User: The target is a DUF4278 domain-containing protein from Nostocaceae: METNLIKVYDATLLSSSKVYQINGTLCRYLGDAGSIQHPQYLFLPLPNQRKKASFPLNRNKLMTRCYEVEGMVYQKPVIQDNSQQLQLF
The starting antibody Fv, numbered sequentially along its heavy (HC) and light (LC) chains, is: VH: QVQLVQSGAEVKKPGASVKVSCKASGYNIAIYGTNWMRQAPGQGLEWMGWISLKNGKLTYADKFQGRVTFTLDTSISTAYMELSRLRSDDTAVYYCARSPPSHDLKYFDYWGQGTLVTVSS VL: DVVMTQSPLSLPVTLGQPASISCRSSQSLDTLDGVIQLHWYLQKPGQSPQLLIYLVSIRASGVPDRFSGSGSGTDFTLKISRVEAEDVGVYYCMQATYSQYTFGQGTKLEIK

Backbone model:
């Protein structure tokens, strides 16, 4: 599979359905935290990556280290779960 | 700046209801979740449930199901928690707290100052 | 409901010494999507709780780097490398992996 990396220039384009490469690690986007002046953008490595823990990027690191992996889509696992985790409103 | 300001202390008789308000500033309560907790004197924290318009969620903790109602008034950026059929063991400080809009993030990053509700005969 | 059990419940510590707080869940907090909703709060005397650590190991804004969190599955740990006077208060872990969020009982940290 050929992989094209697209530099992330705008945090508003971050999506939970896309895959990102950050410092060689494939990740998905969880959401943002922090403030407008000091934002934190939260990522989780995909399951097959050496790095396992969630981590934040600040704005500068997002703009310099985060690349979208073109054509790769993240789909959350579909699970049949005996626990009572999901609640409808 | 993000801030949650709660209504003042209340004294109630058993059997009554109480409605605690939580006015949010610096963010949109239609986008962020609002969680309710309580803490009886000298005791730990207890989650009461949450409401999120963006996520379409309204969940009551099982212990309070049938006695608690969460509502939002987005026009005045205010969340409400109403607890009915009060008992003396409902005496506690009640807190509201904000959670992020993402389905993947369920921590409470800003809390109100707390509202003491005293239930006594 | 998932029971969160903290140990110890009372933690007297000498200033400048390390502290460690354990939090155990009655069910695994791991999920297939890899997000672990295990969070730590500090309630200083007379104050509302404040977020300290979220997603197991990420420090909230303004939290000094002497605080760290770790763990997976059912076992989680909060560590303070060198306790300062301002660290006094009650520490709570909380899980939000399941639809019924639950707190631990709290660990009261005091300077001895």
């Amino acid at each position: 599979m050929e992989t094209n990396l697209i530099k992330v220039y705008d945090a508003t384009l971050l999506s939970s359905s896309k895959v990102y490469q950050i410092n060689g690690t494939l990740c998905r986007y969880l959401g943002d935290a922090g403030s407008i002046q000091h934002p934190q953008y939260l990522f989780l490595p995909l399951p097959n990556q050496r790095k396992k823990a969630s981590f934040p990027l600040n704005r500068n690191k997002l703009m310099t280290r985060c690349y979208e992996v073109e054509g790769m889509v993240y789909q959350k696992p579909v699970i049949q779960d005996n626990s009572q985790q999901l609640q409808l409103f | 700046q993000v801030q949650l300001v709660q209504s003042g202390a209340e004294v109630k008789k058993p059997g009554a209801s109480v409605k605690v308000s939580c006015k949010a500033s610096g963010y949109n309560i239609a986008i962020y979740g609002t969680n309710w907790m309580r803490q009886a004197p000298g005791q730990g924290l207890e989650w009461m449930g949450w409401i999120s318009l963006k996520n379409g969620k309204l969940t009551y903790a099982d212990k309070f199901q049938g006695r608690v109602t969460f509502t939002l008034d987005t026009s005045i950026s205010t969340a409400y928690m109403e607890l009915s059929r009060l008992r003396s063991d409902d005496t506690a400080v009640y807190y509201c707290a904000r959670s992020p809009p993402s389905h993947d993030l369920k921590y409470f990053d800003y809390w109100g100052q707390g509202t003491l509700v005293t239930v006594s005969s | 409901d998932v029971v969160m059990t903290q140990s110890p419940l009372s933690l007297p510590v000498t200033l400048g010494q390390p502290a460690s707080i354990s939090c155990r869940s009655s069910q695994s907090l791991d999920t297939l999507d890899g997000v672990i909703q295990l969070h730590w709060y500090l309630q200083k005397p007379g104050q509302s709780p404040q977020l300290l650590i979220y997603l197991v190991s990420i420090r909230a804004s303004g939290v000094p780097d002497r605080f760290s969190g770790s763990g997976s599955g059912t076992d989680f740990t909060l560590k303070i490398s060198r306790v300062e006077a301002e660290d006094v208060g009650v520490y709570y872990c909380m899980q939000a992996t399941y639809s019924q969020y639950t707190f631990g009982q709290g660990t009261k940290l005091e300077i001895k």

Expert: All structures and effects here come from computational predictions of the interface, not from measurements.

User: What do HC G56S and HC H103P do together?

Expert: HC G56 has no steady target contact, and HC H103 only grazes target K76. The candidate is predicted to bind more tightly and becomes the parent sequence. The serine brushes target Q84, Q85 and L86, while the proline still grazes K76. Stiffer loops might help, but neither replacement can be credited alone.

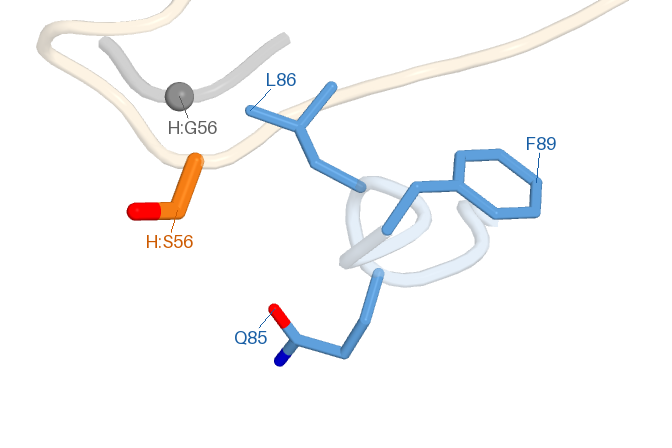
HC G56S near target Q85, L86 and F89, with the old residue gray, the new one orange and the target blue. Throughout, dashed lines are the polar contacts of just the one model drawn; the text follows the consensus of the predictions, so the two can differ.

User: What about HC S102L?

Expert: HC S102, in CDR-H3, hydrogen-bonds to the backbone of target L30. The predicted loss is large, and serine stays. No reliable bound arrangement emerges, plausibly because leucine removes the bonding hydroxyl and adds bulk.

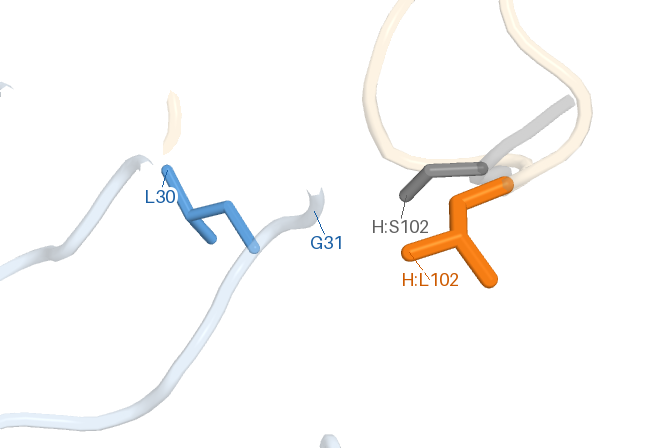
HC S102L beside target L30 and G31.

User: And HC L105F with HC Y107H?

Expert: In the same loop, HC L105 rests against target L30, G31 and L42, while HC Y107 skims target D32, A33 and L42. This candidate badly underperforms in silico and is dropped. Its placement is uncertain. Phenylalanine may crowd the site, or histidine may be too polar, but their effects cannot be separated.

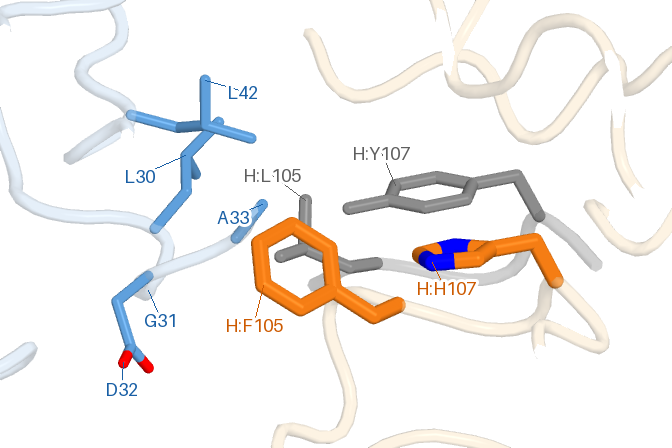
HC L105F and HC Y107H with target L30, G31, D32, A33 and L42.

User: How does LC L55A fare?

Expert: LC L55, in CDR-L2, lies against target S54 in the parent sequence. The candidate is predicted to bind far more weakly, so leucine remains. The complex cannot be modelled with confidence; alanine is probably too short to fill the space.

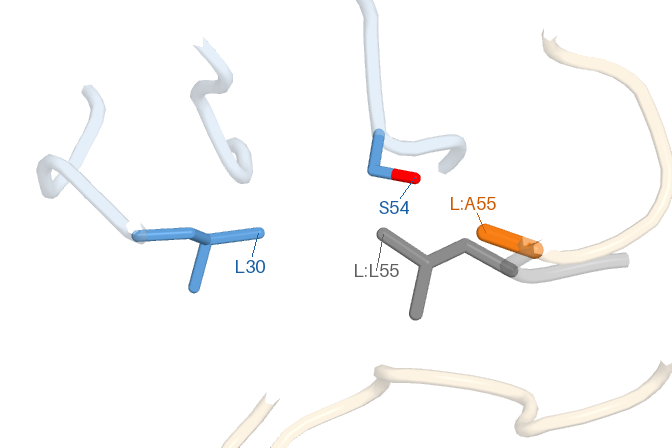
LC L55A near target L30 and S54.

User: What happens with HC D104Y plus LC I58D?

Expert: HC D104, in CDR-H3, forms salt bridges with target R28 and K76 and contacts target L30. LC I58, in CDR-L2, covers target S54, F55 and P56. A large predicted loss rules the pair out. The new contacts are uncertain, but tyrosine cannot form salt bridges, and aspartate would put charge against a largely nonpolar patch. Either could be responsible.

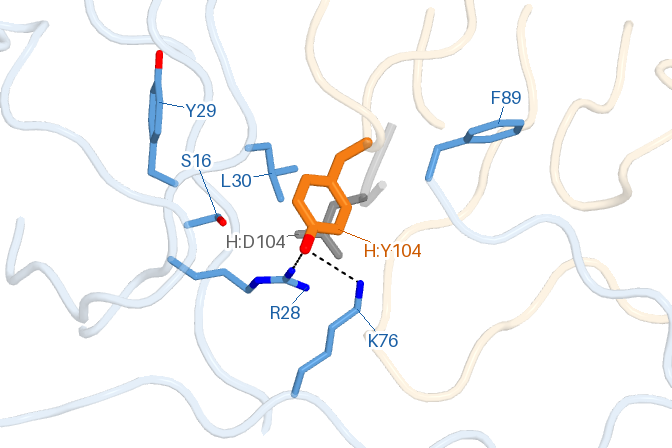
HC D104Y among target R28, Y29, L30 and K76.

User: Does HC S56Q change anything?

Expert: HC S56, in CDR-H2, lightly touches target Q84, Q85 and L86. Predicted binding is essentially unchanged, and serine is kept. Glutamine merely brushes target L86, suggesting a peripheral position.

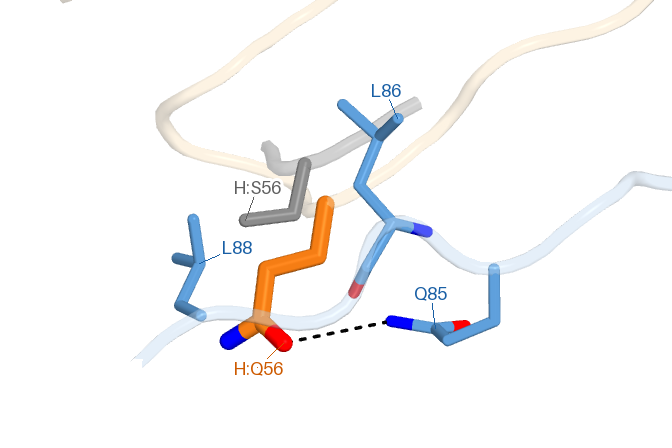
HC S56Q near target Q85, L86 and L88.

User: What about HC N55Q with HC D104Y?

Expert: HC N55, in CDR-H2, has no consistent partner, whereas HC D104 pairs with target R28 and K76. The candidate is predicted to bind much more weakly and is set aside. It has no dependable placement. Both candidates carrying HC D104Y fall sharply, which points to the lost salt bridges, although neither isolates that replacement.

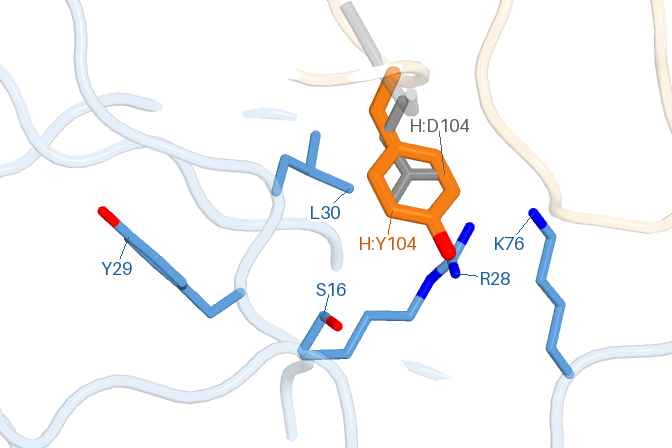
HC D104Y with target S16, R28, Y29, L30 and K76.

User: And LC Y54D?

Expert: LC Y54, a framework residue bordering CDR-L2, leans on target L42. The replacement underperforms in silico and is not kept. Aspartate hardly reaches L42, and LC L55 loses its contact with target S54. A short, charged side chain probably suits this nonpolar spot poorly.

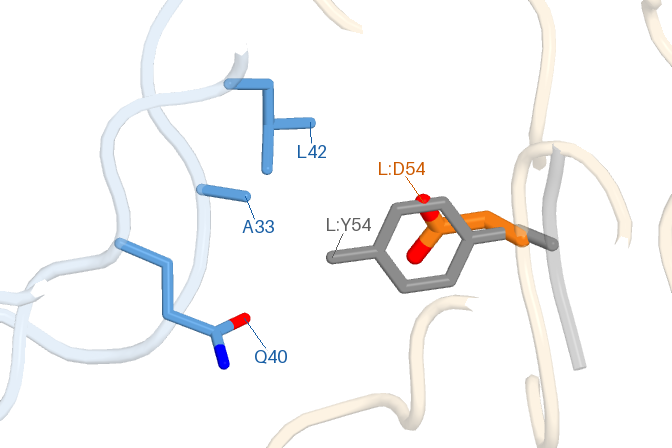
LC Y54D near target A33, Q40 and L42.

User: What does LC T97S do?

Expert: LC T97, in CDR-L3, makes no stable contact with the target. The result is a predicted gain, and the replacement joins the parent sequence. Serine makes no stable contact either, so the contacts do not explain this result.

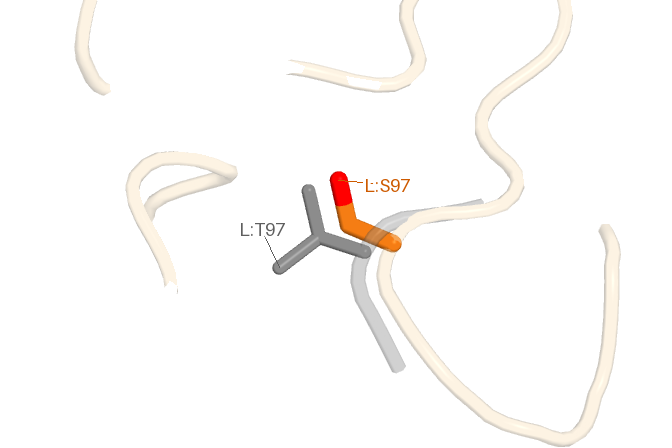
LC T97S, with no target residue close enough to draw.

User: How about LC S99N?

Expert: LC S99, in the same loop, also lacks a steady partner. The candidate comes out level in silico and is not adopted. Asparagine sits against target S83 and hydrogen-bonds to it, while LC D33 loses a contact with target K76. These changes may offset each other, or the new bond may simply replace one to water.

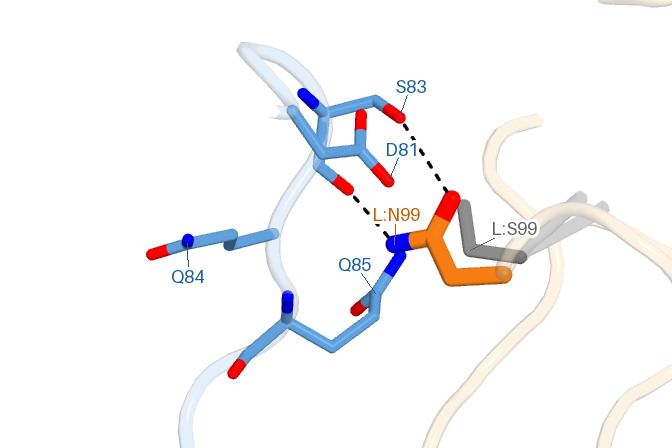
LC S99N near target D81, S83, Q84 and Q85.

User: What is the effect of LC Y54L?

Expert: LC Y54 still rests on target L42. The candidate is predicted to bind more tightly and becomes the parent sequence. Leucine only grazes L42, so added contact is not the explanation. Taken with the aspartate result, this suggests that the position prefers a hydrophobic side chain but needs no ring.

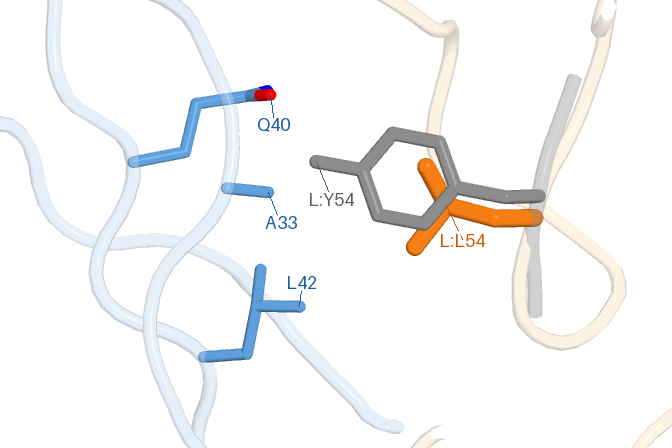
LC Y54L beside target A33, Q40 and L42.

User: And next door, LC L55T?

Expert: LC L55 presses against target S54. This brings a predicted loss, so leucine stays. Threonine hydrogen-bonds to S54, and LC L32, V35 and I58 gain contacts with target I79, L30 and L42, respectively. Since alanine also underperforms in silico, leucine's nonpolar bulk seems to matter more than these additions.

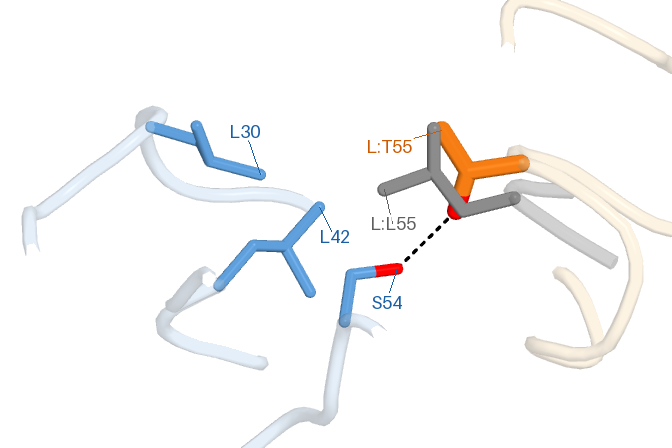
LC L55T with target L30, L42 and S54.

User: How does LC V35K do?

Expert: LC V35, in CDR-L1, has glancing contacts with target R28, L30 and L44. The candidate underperforms severely in silico and is discarded. Its bound position is unresolved, but a long, positive lysine could crowd the site and repel target R28.

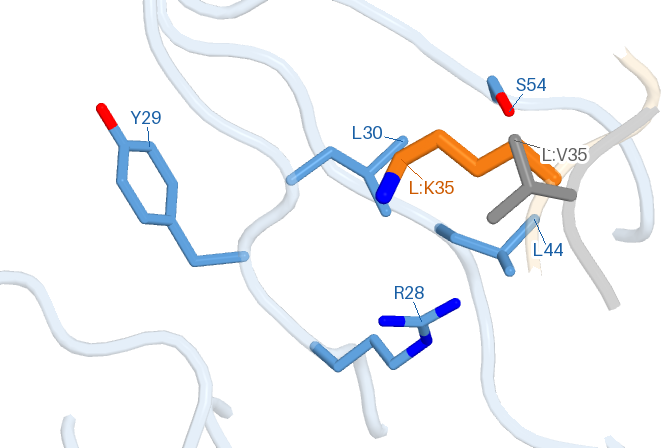
LC V35K, overlaid on the parent sequence's pose, near target R28, L30 and L44.

User: What about LC S99T?

Expert: In the current parent sequence, LC S99 lies against target D81. There is no clear predicted gain or loss, so serine remains. Threonine just skims target D81 and S83, and its extra methyl apparently adds little.

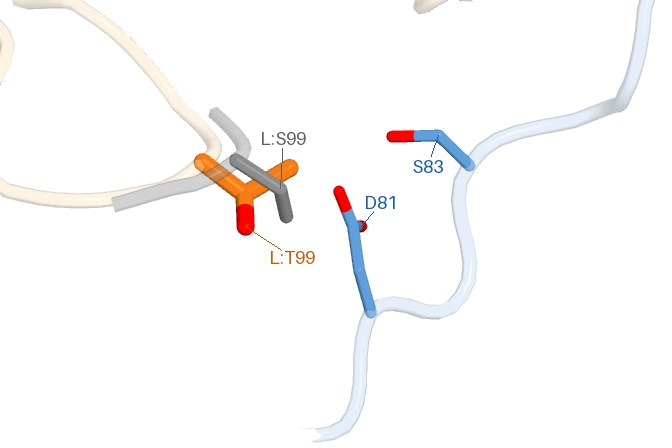
LC S99T near target D81 and S83.

User: And LC S99H?

Expert: This replaces the same serine beside target D81. Predicted binding again holds steady, and the parent sequence stands. Histidine only brushes target N82. With asparagine and threonine also neutral, the position appears to tolerate varied polar side chains.

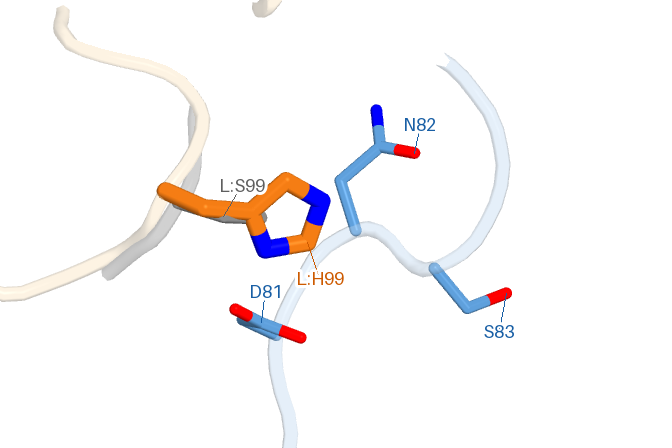
LC S99H near target D81, N82 and S83.

User: What does HC Y107F do?

Expert: HC Y107, in CDR-H3, makes only faint contact with target D32, A33 and L42. The candidate outperforms the parent sequence in silico and is carried forward. Phenylalanine settles onto A33 and L42, and LC L54 now also fits against target L42. Removing the hydroxyl probably lets the ring sit closer to this nonpolar patch.

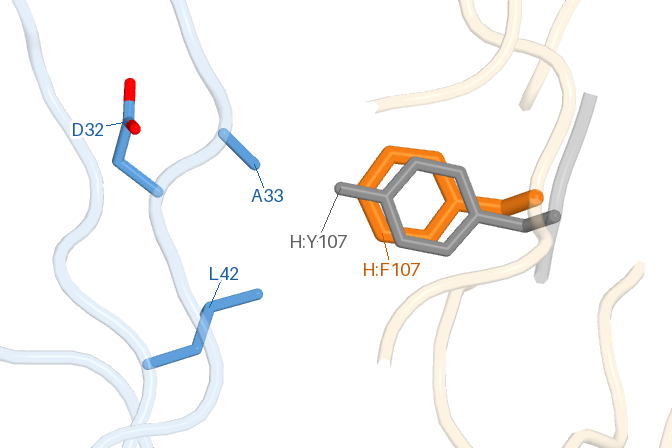
HC Y107F beside target D32, A33 and L42.

User: Which design is best overall?

Expert: It combines HC G56S, H103P and Y107F with LC Y54L and T97S, and is predicted to bind far more tightly than the start, with a confidently modelled interface: VH: QVQLVQSGAEVKKPGASVKVSCKASGYNIAIYGTNWMRQAPGQGLEWMGWISLKNSKLTYADKFQGRVTFTLDTSISTAYMELSRLRSDDTAVYYCARSPPSPDLKFFDYWGQGTLVTVSS VL: DVVMTQSPLSLPVTLGQPASISCRSSQSLDTLDGVIQLHWYLQKPGQSPQLLILLVSIRASGVPDRFSGSGSGTDFTLKISRVEAEDVGVYYCMQASYSQYTFGQGTKLEIK

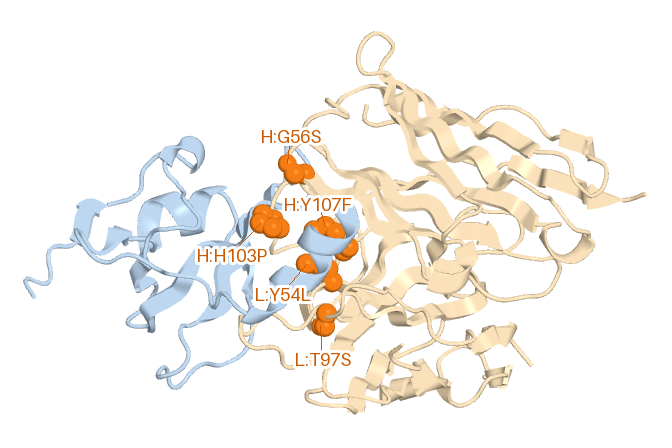
The whole final complex, with the target pale blue, the binder pale orange and side chains that differ from the start as orange spheres.

User: What does this target want from a binder?

Expert: The predictions favor an interface centered on CDR-H3: a small hydrogen-bonding residue at HC 102 for the backbone of target L30, and an acidic one at HC 104 for target R28 and K76. Around target L42 they favor hydrophobic side chains, namely HC L105, HC F107 and LC L54. LC L55 and I58 add aliphatic bulk along target S54 to P56. LC L32 rests on target P77, and LC D33 and R59 make backbone hydrogen bonds with target R28 and Q40, respectively, though no candidate varies these positions.

They disfavor bulk at HC 102, a smaller residue at LC 55, aspartate at LC 54, lysine at LC 35 and, probably, losing the charge at HC 104. HC 56 and LC 99 leave room for different polar residues.